The SRCR domain of human transmembrane protease serine 13 poses a mixed chemical problem. The site is built of strands and loops rich in serine, with acidic and basic side chains close together and little hydrophobic surface. An antibody must find places to pack while compensating the polar groups it takes out of water.

Target: IRYKEQRESCPKHAVRCDGVVDCKLKSDELGCVRFDWDKSLLKIYSGSSHQWLPICSSNWNDSYSEKTCQQLGFESAHRTTEVAHRDFANSFSILRYNSTIQESLHRSECPSQRYISLQCSHCGLRAMTGR

Starting antibody Fv: VH: QVQLQQSGPRLVRPSQTLSLTCAISGDSISNSLALWSWIRQSPSRGLEWLGRTYYFNKWSNDYAVSVKSRITVNPDTSRNQFTLQLNSVTPEDTALYYCARLLTQQRYFDIWGQGTLVTVSS VL: QSALTQPASVSGSPGQSITISCTGTSSEAGNYEFISWYQQHPDKAPKVLLYEYNKRASGVSSRFSGSKSGNTASLTISGLQAEDQADYHCSSLRIGNQWVFGGGTKLTVL

Predicted starting complex, target first:
Amino acid sequence: IRYKEQRESCPKHAVRCDGVVDCKLKSDELGCVRFDWDKSLLKIYSGSSHQWLPICSSNWNDSYSEKTCQQLGFESAHRTTEVAHRDFANSFSILRYNSTIQESLHRSECPSQRYISLQCSHCGLRAMTGR
Amino acid sequence: QVQLQQSGPRLVRPSQTLSLTCAISGDSISNSLALWSWIRQSPSRGLEWLGRTYYFNKWSNDYAVSVKSRITVNPDTSRNQFTLQLNSVTPEDTALYYCARLLTQQRYFDIWGQGTLVTVSS
Amino acid sequence: QSALTQPASVSGSPGQSITISCTGTSSEAGNYEFISWYQQHPDKAPKVLLYEYNKRASGVSSRFSGSKSGNTASLTISGLQAEDQADYHCSSLRIGNQWVFGGGTKLTVL
């Protein structure tokens, strides 16, 4: 079951996955979220570094998990955990949730070396594949 | 405005412990975005990051591999300061010592103390 | 031996452009794309010029610019001025929460 990005027409200056929302429905940033198959690690694409980056668990709130899952077309979050990884020198972090997960993130060091693993509700899986 | 003010002795004998203090004004040592570091500079090694202390729901430390067996960096929340202790010093620890702040979202050392030249000799 | 290699010295005349390199020796899971650059005048603490290899810190002149190719970052100073005579340091975060600095470059303005 796959996330399907909603289509819209964007301004010519819009840059996909750069962390700046340029499109009204935010489609230039919404397809930039994925789960790593290993441990369901939440990753966001960084356009400026051309990398998929994890999210530091610092200051993460369970309500952010709910909103992120809903953004991806699921009904709710099922489980949020922290996963230890020592191999990332770069990450995102969050201070507060704005309208999308991408708008809420800032490039950041993650001293704890613990990252967000997110599982979304199975009920939302039909919504991801339906049109 | 944030300022870092260093203090501590400038002469230490070999095998003793080097101790320095960094007092913070204009920010809190418990600022969860801040990493409070010690960095030293010598002609032979240039700038050398030594270690840090920071607060993410609890106090934690990271130390440079080269000194981790001898170093301790401690916060003092009541005085809004942090300290460096470097054990078993040798003349090779002679250097200009700085404390510095790094904000996690900037990823550079934005505020530095004035520097303390510490000489290790008998 | 520094993890980041810089030339020991560079020189230039007023008005010219000069470039200082900073080359990494490791490609561990961390990366060197987030190099920062510091200027240090005699008897002063370092002051940040650039971060994320090419972004200027607040108040830094547009004469300072940065670029990156592979494992090498470069600081370019255009319109060289006498007050640019200083030491220049690069730094990066390596895996395991290890900050590293280059060996430093002394810039002489002739």

Residues are numbered sequentially along each chain, not by an antibody scheme. H: and L: mark the heavy and light chains, and residues without a prefix belong to the target. All structures and effects of edits here are computed predictions, not measurements.

## Mutant 1

L:Phe34, in CDR-L1, rests against Asn90 and Arg107. What happens when L:F34L replaces its ring with a smaller, branched side chain?

Result: Predicted stability is essentially unchanged, and the starting design stays. Leucine keeps the Asn90 contact and trades Arg107 for Ala89, so the ring appears dispensable.

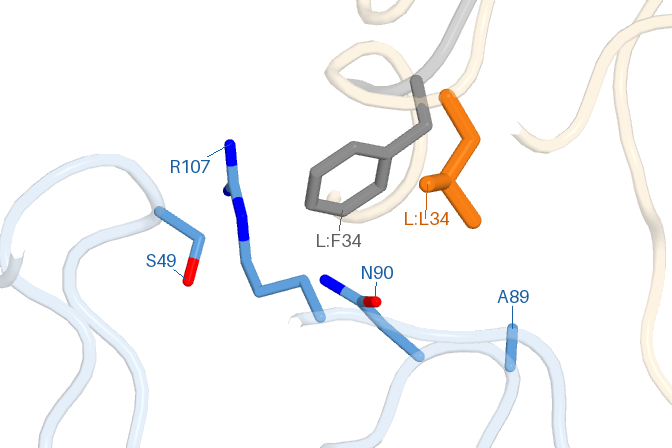
L:F34L beside Ala89, Asn90 and Arg107, with the old side chain gray, the new one orange and target residues blue. These views use one predicted model apiece and draw its polar contacts as dashes; the discussion ignores those that don't recur across predictions.

## Mutant 2

In CDR-H2, H:Phe56 lies against Pro111. How does the complex respond to an acid there, H:F56E?

Result: The edit is predicted to stabilize the complex and is carried forward. H:Glu56 contacts Ser58 instead and forms a hydrogen bond with it. A polar side chain probably suits a position within reach of this serine.

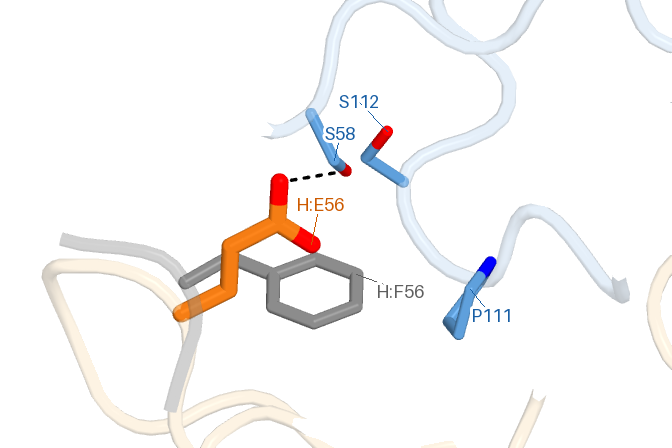
H:F56E with Ser58, Pro111 and Ser112.

## Mutant 3

In CDR-H3, H:Thr104 touches Pro111 and pairs its backbone with that of Glu109. H:Arg107 lies against Ser108 and the target's like-charged Arg107, hydrogen-bonding to the latter's backbone. L:Ile95 in CDR-L3 touches Asp87, while L:Glu28 in CDR-L1 has no steady target contact. What do H:T104L, H:R107Y, L:E28D and L:I95K do together?

Result: They are predicted to destabilize the complex slightly and are not kept. The tyrosine hydrogen-bonds to Asn90 and the backbone of Ser108 and Glu109, and the lysine still touches Asp87. The leucine meets Glu109 and Pro111 without the backbone pairing, and H:Gln105 loses its bond to Ser93. The losses may outweigh the gains, but no single edit can be blamed.

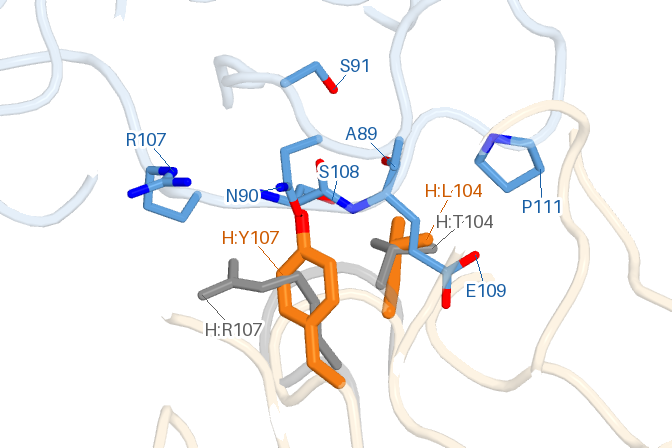
H:R107Y and H:T104L with Asn90, Arg107, Ser108, Glu109 and Pro111.

## Mutant 4

H:Glu56 bonds to Ser58, H:Arg107 meets Arg107 and Ser108, L:Glu33 in CDR-L1 touches Ser49, and L:Glu28 lacks a steady partner. What follows from combining H:E56F, H:R107Y, L:E28D and L:E33A?

Result: This set is predicted to destabilize the complex greatly and is dropped. The antibody cannot be placed reliably, so new contacts cannot be read. Undoing the favorable H:F56E plausibly contributes, though its share is unknown.

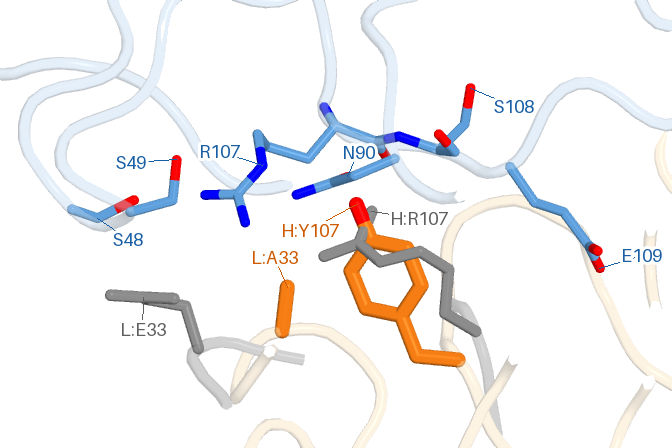
H:R107Y and L:E33A with Ser48, Ser49, Asn90, Arg107, Ser108 and Glu109.

## Mutant 5

In the best design so far, L:Phe34 touches Asn90. How does a polar ring fare in L:F34H?

Result: Histidine is predicted to destabilize the complex, so phenylalanine stays. The new ring hydrogen-bonds to the Ala89 backbone. The heavy chain gains bonds too, but loses those from H:Tyr54 to the Pro111 backbone and from H:Gln105 to Ser93. The cost may lie in this wider rearrangement.

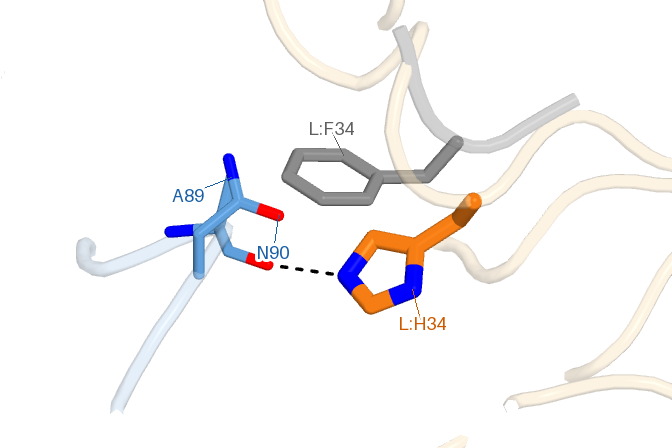
L:F34H near Ala89 and Asn90, with the old binder laid onto the new pose.

## Mutant 6

H:Ala34, in CDR-H1, makes no lasting contact with the target. What is the effect of removing its methyl group with H:A34G?

Result: A large destabilization is predicted, and alanine is retained. No dependable binding arrangement emerges, so contacts offer no explanation. Glycine may loosen the loop or its internal packing next to H:Leu35, which touches Pro111.

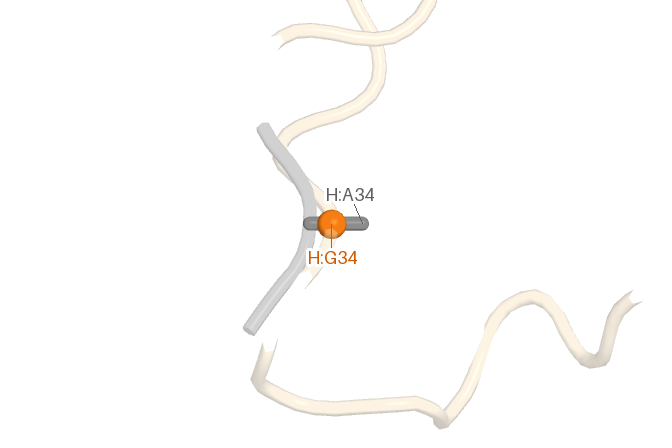
H:A34G, with no target residue near enough to be drawn.

## Mutant 7

H:Arg107 contacts Ser108 and bonds to the backbone of the target's Arg107, bringing positive charges close together. What does H:R107F do?

Result: Phenylalanine is predicted to stabilize the complex, making this the best design so far. The ring lies against Asn90, Arg107, Ser108 and Glu109, and L:Trp99 now touches Glu109. Relief of charge repulsion and broader packing probably outweigh the hydrogen bonds lost here and at Ser93.

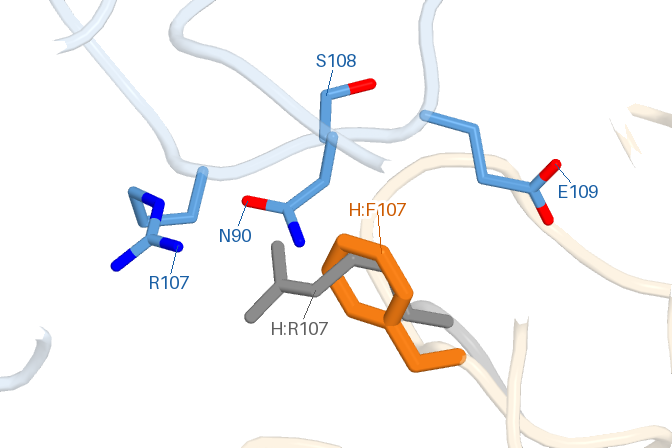
H:R107F among Asn90, Arg107, Ser108 and Glu109.

## Mutant 8

L:Ile95 now sits against Ala89. Does adding a positive charge with L:I95K make a difference?

Result: The complex is predicted to be about as stable as before, and the edit is not adopted. Lysine reaches Asp87 but forms no salt bridge, apparently exchanging one modest contact for another.

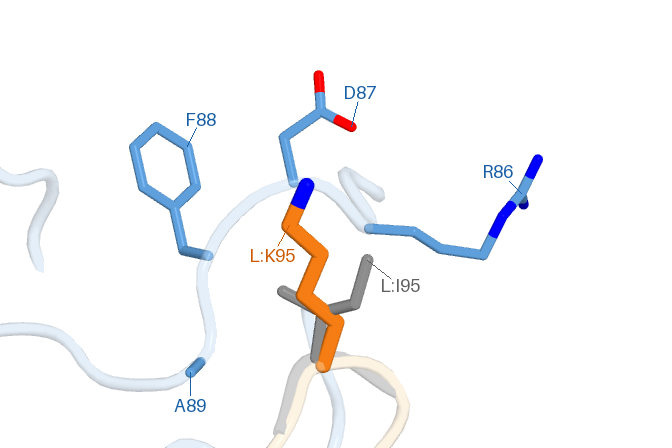
L:I95K beside Arg86, Asp87, Phe88 and Ala89.

## Mutant 9

L:Phe34 contacts Asn90 and Arg107 in the best design so far. What comes of enlarging its ring with L:F34W?

Result: The edit is predicted to destabilize the complex and is set aside. Tryptophan touches the same residues, but neighboring L:Glu33 loses its hydrogen bond to Ser48 and its salt bridge with Arg107. The added bulk may displace that acid.

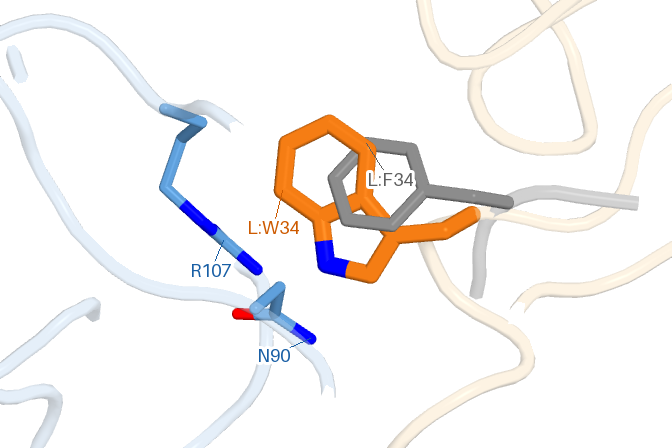
L:F34W with Asn90 and Arg107.

## Mutant 10

What if L:F34S swaps the same ring, lying against Asn90 and Arg107, for a small polar side chain?

Result: Little changes in predicted stability, and the best design so far stands. Serine has no steady target contact, and L:Glu33 loses its bonds to Ser48 and Arg107. Renewed contacts of H:Thr104 with Pro111 and H:Gln105 with Ser93 may compensate.

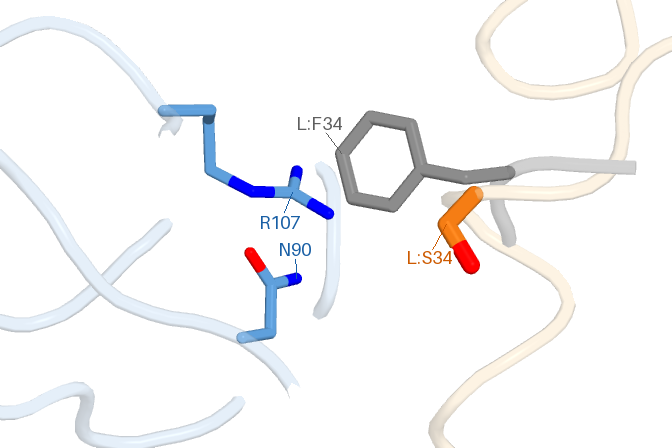
L:F34S with Asn90 and Arg107.

## Mutant 11

Threonine is a methyl group larger than serine. How does L:F34T compare with keeping L:Phe34 against Asn90 and Arg107?

Result: Threonine is predicted to destabilize the complex, though with some doubt, and is not kept. It only grazes Ala89, while L:Ile95 loses its packing with Ala89 and L:Asn97 with Pro111. CDR-L3 may be disturbed, but gains elsewhere leave the cause unclear.

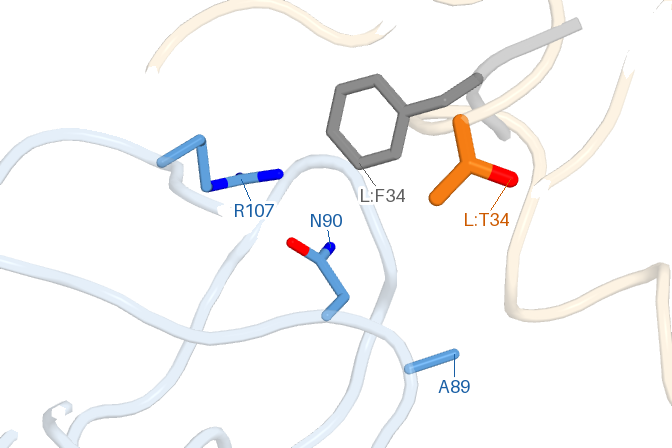
L:F34T with Ala89, Asn90 and Arg107.

## Mutant 12

H:Glu56 bonds to Ser58. L:Glu33 bonds to Ser48, touches Ser49 and forms a salt bridge with Arg107. L:Phe34 meets Asn90 and Arg107, and L:Ile95 meets Ala89. What is the joint effect of H:E56Q, L:E33D, L:F34L and L:I95K?

Result: Together they are predicted to stabilize the complex slightly, and all four are carried forward. Aspartate keeps the glutamate's interactions and adds packing against Ser48, while leucine keeps the ring's partners. Lysine touches Asp87, and glutamine only brushes Ser58 and Pro111. Hydrogen bonds appear from L:Asn31 to Asn90 and from H:Gln105 to Ser93. Smaller side chains may seat CDR-L1 better, but this mutant cannot apportion the credit.

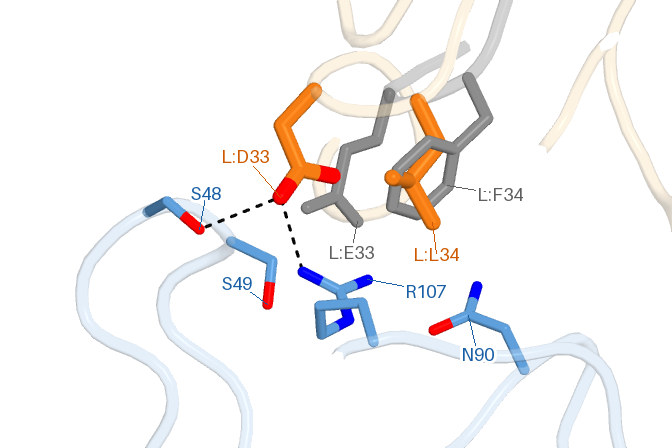
L:E33D and L:F34L with Ser48, Ser49, Asn90 and Arg107.

## Mutant 13

L:Gly30, in CDR-L1, just grazes Ser49 and Gln51. What happens when L:G30E gives it an acidic side chain?

Result: The predicted effect is neutral, so glycine remains. Glutamate makes the same faint contacts, and L:Asn31 switches its hydrogen bond from Asn90 to Gln51. The position seems too peripheral for the acid to add much.

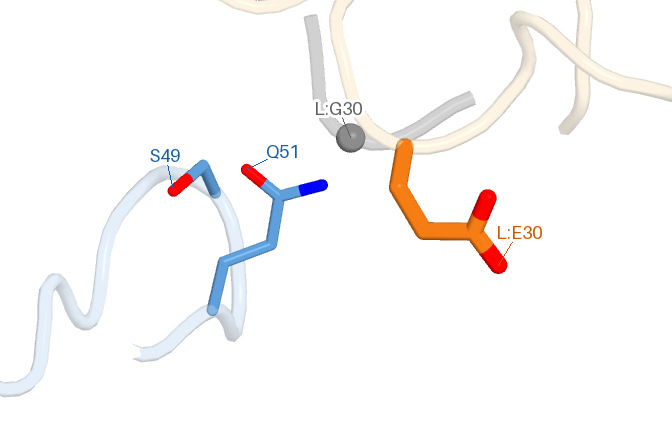
L:G30E near Ser49 and Gln51.

## Mutant 14

Glu109 forms a salt bridge with H:Arg52 in CDR-H2 and a hydrogen bond with L:Trp99 in CDR-L3. L:Leu34 contacts Asn90 and Arg107, and L:Arg94 brushes Ala89. How do H:R52F, L:L34Y, L:R94Y and L:W99R fare together?

Result: The combination is predicted to destabilize the complex severely and is discarded. The modelled arrangement is too uncertain to show contacts. Replacing partners of Glu109 is a plausible cause, since a buried carboxylate needs polar support, but the edits cannot be separated.

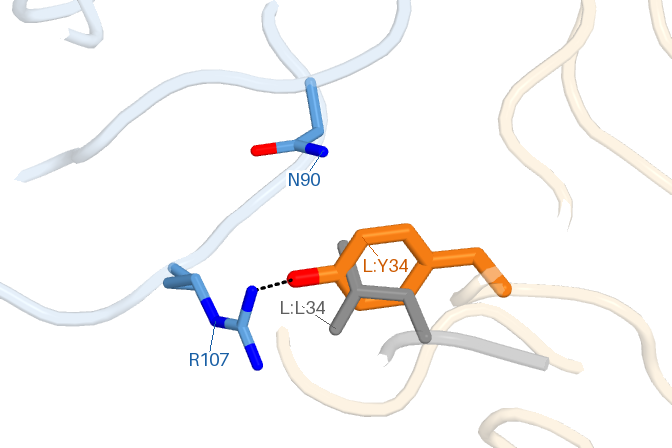
L:L34Y with Asn90 and Arg107.

## Mutant 15

L:Leu93, in CDR-L3, rests against Glu109. What does the longer, more flexible side chain of L:L93M bring?

Result: Predicted stability holds roughly level, and leucine stays. Methionine also rests against Glu109, suggesting that either can fill this space. L:Asn97 gains hydrogen bonding to Gln113, while H:Gln105 loses its bond to Ser93.

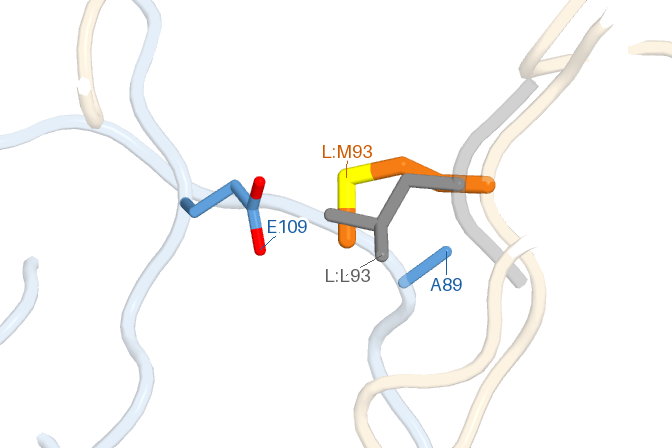
L:L93M with Ala89 and Glu109.

## Mutant 16

L:Leu34 touches Asn90 and Arg107. What happens when L:L34F restores the starting residue?

Result: The reversal is predicted to destabilize the complex greatly, so leucine is kept. Phenylalanine touches the same residues, but despite new contacts elsewhere, hydrogen bonds vanish from L:Asp33 to Ser48, L:Asn31 to Asn90 and H:Gln105 to Ser93. Leucine and phenylalanine rank alike in mutant 1, so the preference appears to depend on the other edits, perhaps the shorter acid next door.

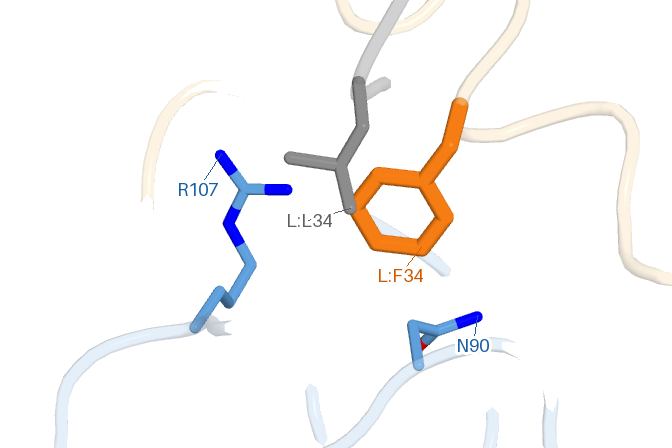
L:L34F with Asn90 and Arg107.

## What the predictions favor

The best design overall is mutant 12, which differs from the start by H:F56Q, H:R107F, L:E33D, L:F34L and L:I95K. Its complex is predicted to be far more stable than the starting one, with moderate confidence in the modelled interface.

Final design: VH: QVQLQQSGPRLVRPSQTLSLTCAISGDSISNSLALWSWIRQSPSRGLEWLGRTYYQNKWSNDYAVSVKSRITVNPDTSRNQFTLQLNSVTPEDTALYYCARLLTQQFYFDIWGQGTLVTVSS VL: QSALTQPASVSGSPGQSITISCTGTSSEAGNYDLISWYQQHPDKAPKVLLYEYNKRASGVSSRFSGSKSGNTASLTISGLQAEDQADYHCSSLRKGNQWVFGGGTKLTVL

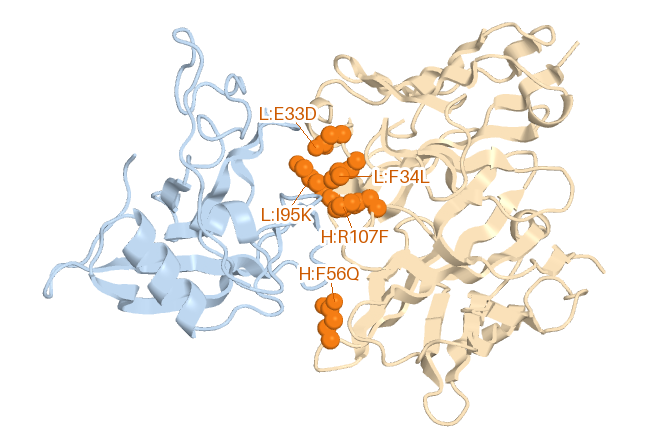
The whole final complex, with the target pale blue, the binder pale orange and side chains that differ from the start as orange spheres.

The modelled interface centers on the stretch from Arg107 to Pro111. Glu109 is held by the charge of H:Arg52, the indole of L:Trp99 and the backbone of H:Thr104, with leucine or methionine at L:93 alongside. Pro111 is covered by H:Leu35, H:Tyr54 and L:Asn97.

Around the target's Arg107, the predictions favor phenylalanine over arginine at H:107, and the best design pairs a short acid at L:33 with leucine at L:34. They also favor a polar residue at H:56 near Ser58, while L:30 and L:95 tolerate the charged residues tried.

They disfavor histidine, tryptophan and probably threonine at L:34, phenylalanine there in the final setting, and glycine at H:34. Disturbing the partners of Glu109 also looks costly, although that evidence comes only from combined edits.